# Mutating an antibody Fv against an archaeal phosphoribosyltransferase domain protein

The target is a phosphoribosyltransferase domain-containing protein from an unclassified member of Candidatus Altiarchaeales. The site lies on a helix and a neighboring stretch of strand and loop, where hydrophobic side chains mix with charged and polar ones.

Target sequence: MRKKITAKLKSWTGIREACDKIGGKIINSGYKPDIIIAVARGGLVPAMNLSDILGIKDLVSIQVEHWGKTAEKDAKAKLKYNIDIFLPGRKVLIADDISDTGESFEVACEFIKNLNPGEIKTAAIHYVKTSRFKPDFYAETVDRTDEFIWIVYPWNIIEDTINLIEKLNISYSDTNKIKRELKENYGFIVDEKTLEKITAEMRRRC

Starting Fv: VH: QVQLQQPGAEVVKPGASVRLSCKASGYTFAKRVMNWVKQRPGQGLEWIGNIHPKYSYINHNEKFKSKATLTADTSSSTAYMQLSSLTSDDSAVYYCARSEPLLLGLDYWGQGTTLTVSS VL: DVQMTQSPASLSVSVGETVTITCRASENVRFSLAWYQQKQGKSPQLLVYAVDSLAAGVPSRFSGSGSGTQYSLKINSLQSEDFGSYYCQHSDGGKFTFGSGTKLEIK

Predicted starting complex, target first:
Amino acid sequence: MRKKITAKLKSWTGIREACDKIGGKIINSGYKPDIIIAVARGGLVPAMNLSDILGIKDLVSIQVEHWGKTAEKDAKAKLKYNIDIFLPGRKVLIADDISDTGESFEVACEFIKNLNPGEIKTAAIHYVKTSRFKPDFYAETVDRTDEFIWIVYPWNIIEDTINLIEKLNISYSDTNKIKRELKENYGFIVDEKTLEKITAEMRRRC
Amino acid sequence: QVQLQQPGAEVVKPGASVRLSCKASGYTFAKRVMNWVKQRPGQGLEWIGNIHPKYSYINHNEKFKSKATLTADTSSSTAYMQLSSLTSDDSAVYYCARSEPLLLGLDYWGQGTTLTVSS
Amino acid sequence: DVQMTQSPASLSVSVGETVTITCRASENVRFSLAWYQQKQGKSPQLLVYAVDSLAAGVPSRFSGSGSGTQYSLKINSLQSEDFGSYYCQHSDGGKFTFGSGTKLEIK
């Protein structure tokens, strides 16, 4: 039996509050980073928030590219672009939105470690309990023991909602039906104005 | 087209010092770490150390820390390695090789300088 | 520091055979594992990076694999140009470590 999917929409206000919590944990730990490295794209949001909260103006991004592999092989991740920055002696904070499998953090840490930083710490909004990489700082854990919890961030709302609608395999002619089916099948509550925007985008792609 | 040019051979006396050169072209020399690798006849590869030319940041293999001095001249796009207090154990081929951070590896190599320490 | 031990140290094989070369690390190395080919009298050349990714221009008969502390380079249907020495390499903290080497000779 496949596990039930529960989709949880995060608000922009909720994201800022989560980042305030992470910032507090960093301050209380005594860790004083002097540069933030965002793992694009999702890491840009917590990185920008932590830059404000911690007063750290030095912020750069890296991008980890994921290779799709067959079920017979592990997925691989690689850094997409070089950065030209001096890290020796610096205290680095690497930020991403979620530690799901942990592979993005593992690749990012290995790459940055080879640039000889003085110290590396990691932060994420969400830490999935089965992830092979536990961030040093996080706001919330995700437990997928009983159901598959799908976190829908505000910066992914269009793509994630399209994917959820497509899994329903229903007619797209009735926005009210789609709204009801998203709630009933996934516990996913999205307002009608947002859903109209998303269904318009689905039609544009056809 | 990245090229790393090294002199083919150097012959020196025991106890002397020598400065080996590696002239780079085809990329921005100042922005890439340059590595030095030793290979004795019939032996494997041994990493000596590297230098970031822009920042003069140096890593050494501890075995070579007192033997090798790494420098770089960004105006001539040339990396240098000075080997001191030469002995017959220093007779080897010495390669320069450029780091590629995305690959965590050495993507371009010089042809090597054969150093002979001869009495 | 991570130590890299290759096996076999040498191997005599014929053209057309399939060869597997092994590299064992003293610690878990994850993604920073590369392979180099050195033909007789030439400088080394990057062959595989990130465990299993082929460097530009490298034929598909070469493949890398492995995880944890155990890594392999496989050469399918050996060609006469494949004879030479092979080295694995790890990078940590901006420092490089080469494996002990494997010499591949014509039988």
């Amino acid at each position: 039996m496949r596990k039930k999917i529960t989709a949880k929409l995060k608000s922009w206000t909720g994201i800022r509050e989560a980042c305030d919590k992470i910032g507090g944990k960093i301050i209380n730990s005594g860790y004083k980073p002097d540069i933030i490295i965002a793992v694009a794209r999702g890491g840009l949001v917590p990185a920008m928030n932590l830059s404000d909260i911690l007063g750290i103006k030095d912020l750069v991004s890296i991008q980890v590219e994921h290779w799709g592999k067959t079920a017979e092989k592990d997925a691989k991740a690689k850094l997409k672009y070089n950065i030209d920055i001096f890290l020796p002696g610096r205290k680095v904070l690497i930020a991403d939105d979620i530690s799901d499998t942990g592979e993005s953090f593992e690749v990012a840490c290995e790459f940055i470690k080879n640039l000889n930083p003085g110290e590396i710490k990691t932060a994420a909004i969400h830490y999935v309990k089965t992830s092979r990489f536990k961030p040093d700082f996080y706001a919330e854990t995700v437990d997928r023991t009983d159901e598959f919890i799908w976190i829908v961030y505000p910066w992914n709302i269009i793509e994630d909602t399209i994917n959820l609608i497509e899994k329903l395999n229903i007619s797209y002619s009735d926005t009210n039906k789609i709204k009801r089916e998203l709630k009933e099948n996934y516990g996913f509550i999205v307002d009608e104005k947002t859903l109209e925007k998303i269904t318009a985008e689905m039609r544009r792609r056809c | 087209q990245v090229q790393l040019q090294q002199p083919g051979a150097e012959v020196v006396k025991p106890g002397a010092s020598v400065r080996l050169s590696c002239k780079a072209s085809g990329y921005t020399f100042a922005k890439r770490v340059m590595n030095w690798v030793k290979q004795r006849p019939g032996q494997g590869l041994e990493w000596i150390g590297n230098i970031h030319p822009k920042y003069s940041y140096i890593n050494h293999n501890e075995k070579f820390k007192s033997k090798a001095t790494l420098t770089a001249d960004t105006s001539s796009s040339t990396a240098y390695m000075q080997l001191s207090s030469l002995t017959s154990d220093d007779s080897a081929v010495y390669y320069c090789a450029r780091s590629e951070p995305l690959l965590l590896g050495l993507d371009y190599w010089g042809q090597g300088t054969t150093l002979t320490v001869s009495s | 520091d991570v130590q890299m031990t290759q096996s076999p140290a040498s191997l005599s094989v014929s053209v057309g055979e399939t060869v597997t070369i092994t590299c064992r690390a003293s610690e878990n190395v994850r993604f920073s594992l590369a392979w180099y080919q050195q033909k007789q009298g030439k400088s080394p050349q990057l062959l595989v990076y990130a465990v299993d990714s082929l460097a530009a221009g490298v034929p598909s008969r070469f493949s890398g694999s492995g995880s944890g502390t155990q890594y392999s380079l496989k050469i399918n249907s050996l060609q006469s140009e494949d004879f030479g020495s092979y080295y694995c390499q790890h990078s940590d903290g901006g420092k490089f470590t080469f494996g002990s080497g494997t010499k591949l000779e014509i039988k």

Numbering is sequential along each chain, and residues without a heavy-chain or light-chain label belong to the target. All structures here are models, and the effects on binding are estimates that no experiment has tested.

At the start, the heavy chain meets the segment from Leu79 to Pro88 and reaches across to the helix. The light chain lies mainly along that helix, from Glu106 to Asn114. Each variant is compared with its parent, the best design up to that point.

1. Light-chain F31I raises predicted affinity. In CDR-L1, the phenylalanine rests against Glu106, Val107 and Glu110, and isoleucine keeps all three contacts with a smaller, branched side chain. Hydrogen bonds from the backbone of light-chain residues 31 and 32 to Glu110 disappear, as does the bond from heavy-chain Asn59 to Asn116. Light-chain Arg30 loses its salt bridge to Glu106 and comes near the like-charged Lys113. An aliphatic group may fit the helix better than a ring, but the contacts do not explain the gain. This variant becomes the parent.

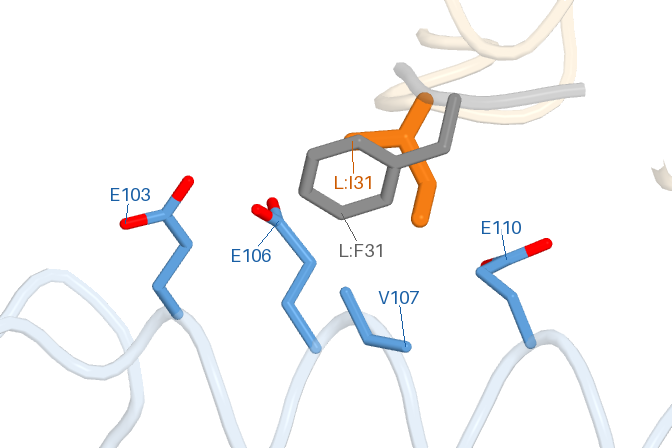
Light-chain F31I near Glu106, Val107 and Glu110, with the old side chain gray, the new one orange and target residues blue. Dashes in these pictures mark polar contacts in a single prediction; the discussion ignores those that don't recur across predictions.

2. Heavy-chain P101E + L102A + L104W gives much lower predicted affinity. In the parent's CDR-H3, Pro101 touches Asn82 and Phe111, Leu102 lies against Leu79, Tyr81 and Asn82, and Leu104 meets Glu110 and Asn114. The variant cannot be placed reliably on the target. Adding a charge, shrinking one leucine and enlarging the other could each disturb this nonpolar loop, and their effects cannot be separated.

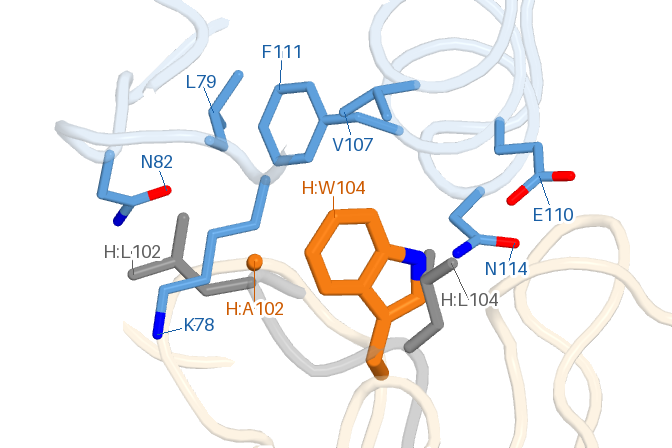
Heavy-chain L102A and L104W, with Leu79, Asn82, Glu110, Phe111 and Asn114.

3. With light-chain I31P + D92R + G94E, predicted affinity falls sharply. The mutations replace the isoleucine on the helix, a CDR-L3 aspartate that grazes Lys113 and Asn114, and a glycine whose backbone hydrogen-bonds to Asn114. No dependable binding mode emerges. Proline restricts the backbone, arginine brings positive charge toward Lys113, and glutamate removes glycine's flexibility, so any of the three might be responsible.

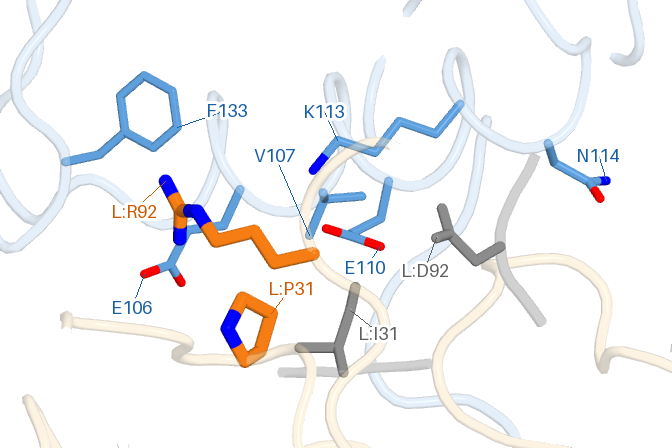
Light-chain I31P and D92R, with Glu106, Val107, Glu110, Lys113 and Asn114.

4. Light-chain G94W is enough by itself to make predicted affinity far lower. The parent's glycine bonds to Asn114 through its backbone, whereas the variant's position on the target is uncertain. CDR-L3 may need glycine's conformational freedom, or its lack of a side chain, to approach the end of the helix.

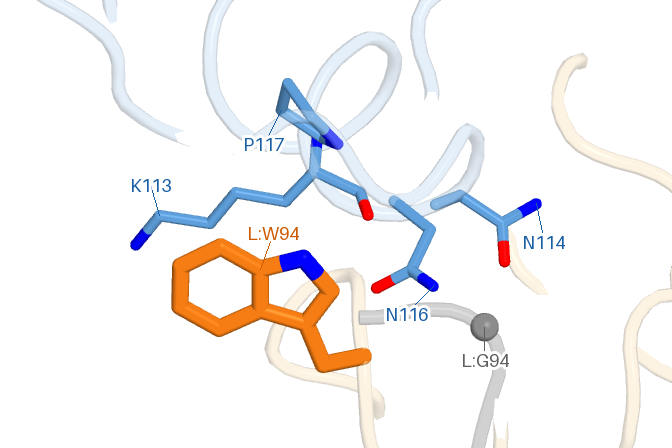
Light-chain G94W beside Lys113, Asn114 and Asn116.

5. Predicted affinity is lower for heavy-chain L102Q. Leucine offers a nonpolar surface to Leu79, Tyr81 and Asn82, and with glutamine the complex is too uncertain for contacts to be assigned. An amide is costly to remove from water unless it finds hydrogen-bond partners, which suggests that this position favors a hydrophobic group.

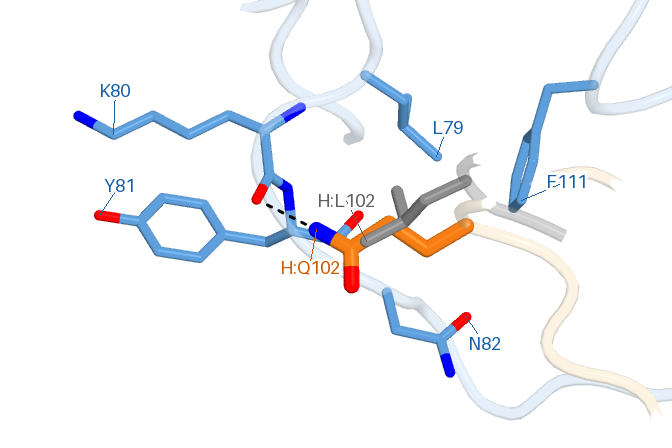
Heavy-chain L102Q with Leu79, Tyr81, Asn82 and Phe111.

6. Light-chain D92Y lowers predicted affinity greatly. The aspartate makes only glancing contact with Lys113 and Asn114, yet tyrosine leaves the Fv without a well-defined placement. So light a contact does not account for so large a loss. The negative charge may help near Lys113, or the small side chain may support the shape of CDR-L3.

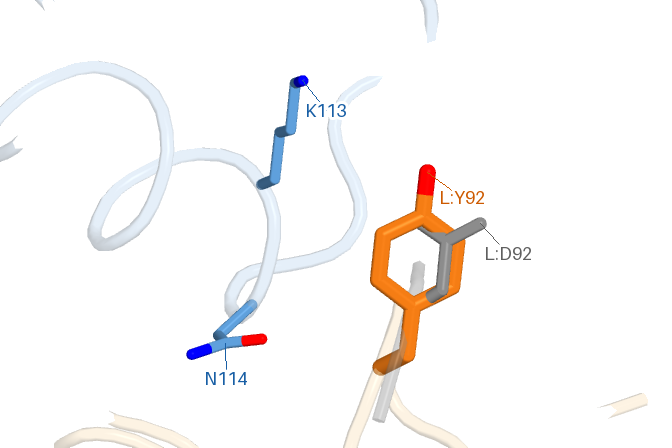
Light-chain D92Y beside Lys113 and Asn114.

7. For heavy-chain Y57G, predicted affinity is far below the parent's. The CDR-H2 tyrosine lies against Pro88 and Asn116, and the glycine variant yields no trustworthy arrangement of the complex. Aromatic rings pack well on proline, so removing the side chain probably takes away an anchor and may also loosen the loop.

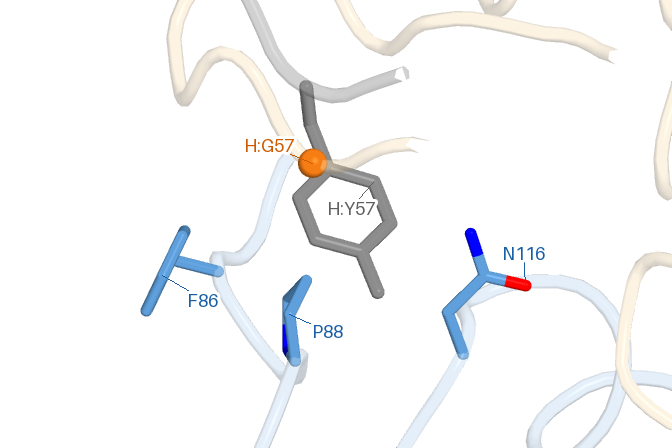
Heavy-chain Y57G with Phe86, Pro88 and Asn116.

8. Light-chain A50L has higher predicted affinity. The CDR-L2 alanine only brushes Lys76, whereas leucine packs against Lys78, plausibly using the hydrocarbon part of the lysine side chain. Heavy-chain Asn59 regains its hydrogen bond to Asn116, and the backbone of light-chain Asp92 forms one with Asn114. In exchange, heavy-chain Pro101 loses contact with Phe111, heavy-chain Leu104 with Glu110, and light-chain Ile31 with Glu106. The gain may therefore reflect a resettling of the interface as well as the new contact. The parent now carries F31I + A50L.

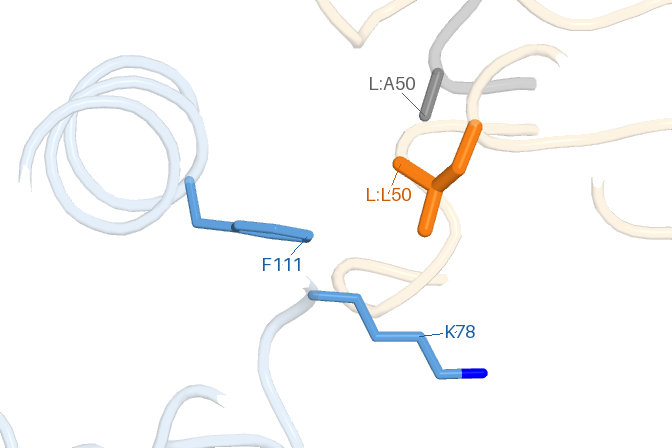
Light-chain A50L with Lys78 and Phe111.

9. A large drop in predicted affinity follows heavy-chain L102W. The parent's leucine fits against the run from Leu79 to Asn82, but the tryptophan variant cannot be positioned with confidence. Hydrophobicity alone seems insufficient here, and the broad, rigid ring is probably too large for the space.

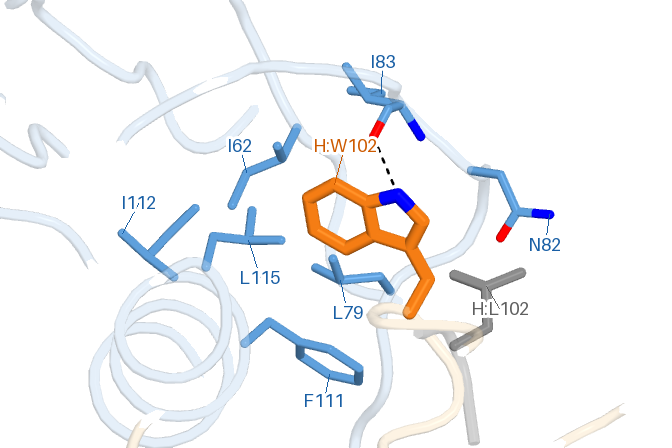
Heavy-chain L102W among Leu79, Asn82, Ile83, Phe111 and Leu115.

10. Combining heavy-chain Y55V + L102N with light-chain D92E makes predicted affinity much lower. In the parent, heavy-chain Tyr55 covers Ile85 and Phe86, heavy-chain Leu102 meets Leu79 through Asn82, and light-chain Asp92 bonds to Asn114 through its backbone. The variant's own contacts are unresolved. Asparagine may share glutamine's polarity problem, but the lost ring and the longer acid could also contribute.

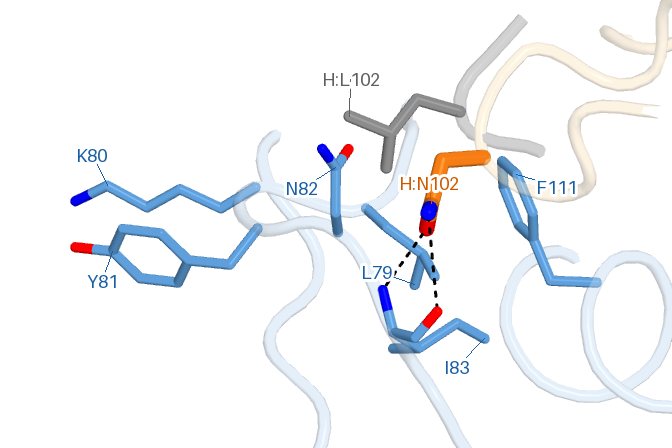
Heavy-chain L102N with Leu79, Lys80, Tyr81 and Asn82.

11. Heavy-chain L102T reduces predicted affinity. Threonine still touches Leu79 and Asn82 but gives up leucine's contacts with Lys80 and Tyr81, and heavy-chain Glu100 loses its hydrogen bond to Asn82. The shorter, more polar side chain apparently fills the space incompletely. Taken with glutamine and tryptophan, it suggests that this position needs both the size and the nonpolar character of leucine.

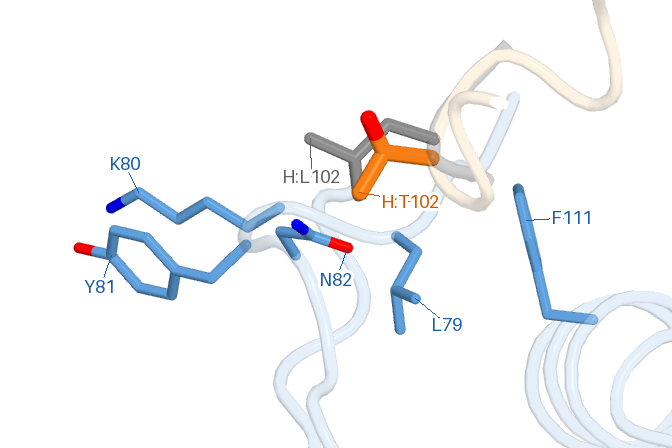
Heavy-chain L102T with Leu79, Lys80, Tyr81 and Asn82.

12. Predicted affinity is far lower when heavy-chain K31R + L104G is joined to light-chain G94D. In the parent, heavy-chain Lys31 skims Asp84, heavy-chain Leu104 rests on Phe111 and Asn114, and the backbone of light-chain Gly94 bonds to Asn114. No reliable complex is obtained. Removing the leucine and replacing the glycine are both plausible causes, though the combination cannot distinguish them or clear the arginine.

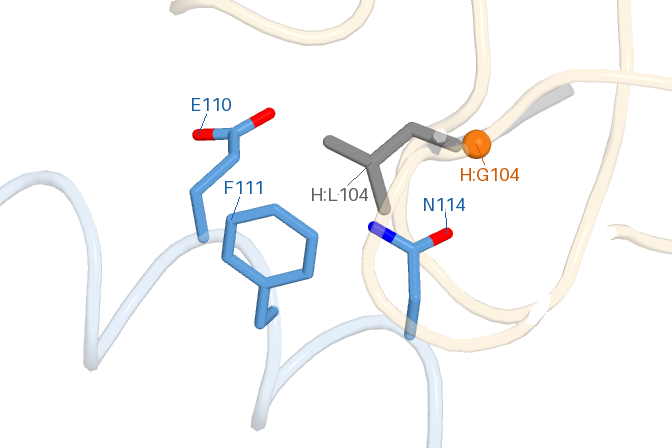
Heavy-chain L104G, with the variant laid onto the earlier design's pose, near Glu110, Phe111 and Asn114.

13. Heavy-chain S99T + P101L with light-chain G93R gives higher predicted affinity. Heavy-chain position 99 makes no lasting target contact as either serine or threonine. Heavy-chain Pro101 touches only Asn82, whereas leucine reaches Leu79, Ile83, Phe111 and Leu115, a hydrophobic cluster well suited to it. Light-chain Arg93 keeps the glycine's backbone hydrogen bond to Asn116, adds one to Asn114 and packs against Lys113 despite their like charges. Both sets of new contacts could help, but no mutation is tested alone. All three pass into the new parent.

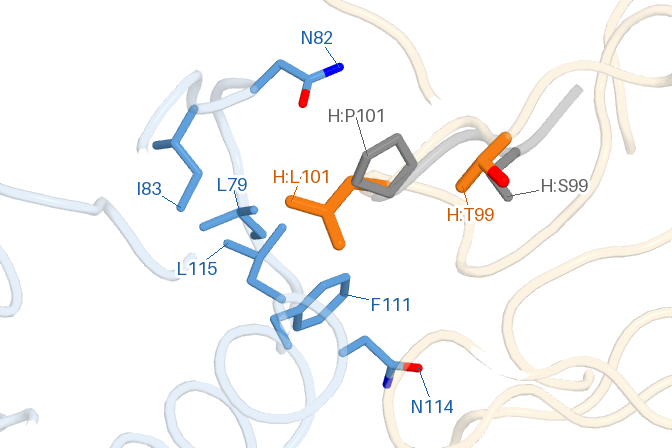
Heavy-chain P101L and S99T, with Leu79, Ile83, Phe111 and Leu115.

14. Heavy-chain K54I leaves predicted affinity essentially unchanged. The CDR-H2 lysine forms a salt bridge with Asp84, and isoleucine has no persistent contact with the target. The bridge may contribute little overall, as is common when water competes for surface charges. The parent keeps its lysine.

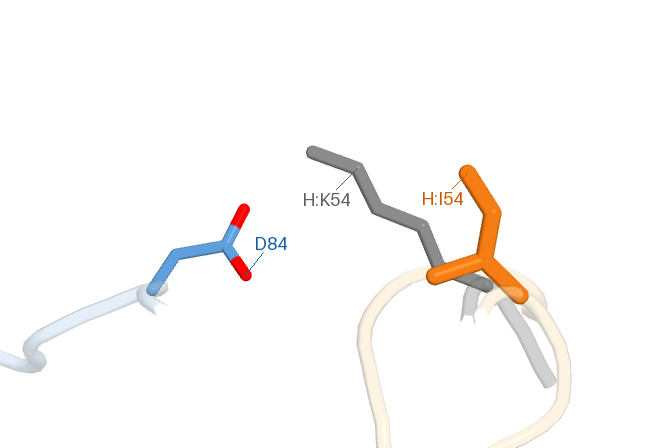
Heavy-chain K54I near Asp84.

The best design is variant 13, which carries heavy-chain S99T + P101L and light-chain F31I + A50L + G93R. Its predicted affinity is far higher than that of the starting Fv, although its interface is modeled with only moderate confidence.

Final Fv: VH: QVQLQQPGAEVVKPGASVRLSCKASGYTFAKRVMNWVKQRPGQGLEWIGNIHPKYSYINHNEKFKSKATLTADTSSSTAYMQLSSLTSDDSAVYYCARTELLLLGLDYWGQGTTLTVSS VL: DVQMTQSPASLSVSVGETVTITCRASENVRISLAWYQQKQGKSPQLLVYLVDSLAAGVPSRFSGSGSGTQYSLKINSLQSEDFGSYYCQHSDRGKFTFGSGTKLEIK

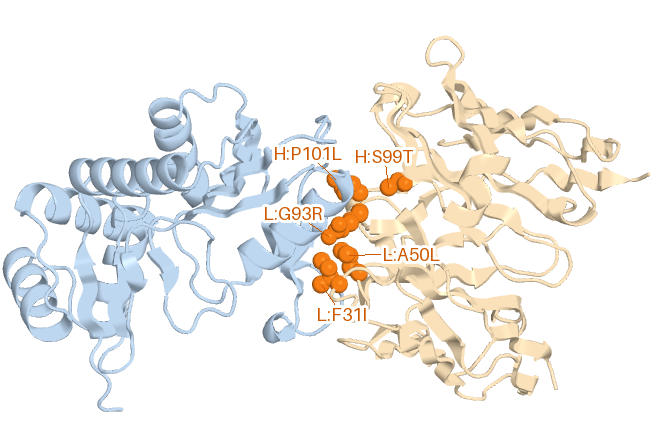
The whole final complex, with the target pale blue, the Fv pale orange and side chains that differ from the start shown as orange spheres.

For this target, the predictions favor medium-sized aliphatic side chains around Leu79 and Phe111. Heavy-chain Leu102 has the strongest evidence, since polar and bulkier replacements all lower predicted affinity. Heavy-chain Leu101 and Leu104 extend this hydrophobic surface, although they are tested only in combinations. Light-chain Ile31, against Glu110 and Phe111, and Leu50, against Lys78 and Phe111, each bring a predicted gain as a single mutation.

Around this center, the models favor keeping heavy-chain Tyr57 on Pro88 and Asn116, while the case for heavy-chain Tyr55 on Ile85 and Phe86 is less direct. They also favor a CDR-L3 backbone that hydrogen-bonds to Asn114 and Asn116, with light-chain Asp92 near Lys113, Gly94 preserved and arginine accommodated at position 93. The salt bridge from heavy-chain Lys54 appears dispensable. The clearest changes to avoid are large rings at light-chain 92 or 94, loss of the ring at heavy-chain 57, and polar or oversized side chains at heavy-chain 102.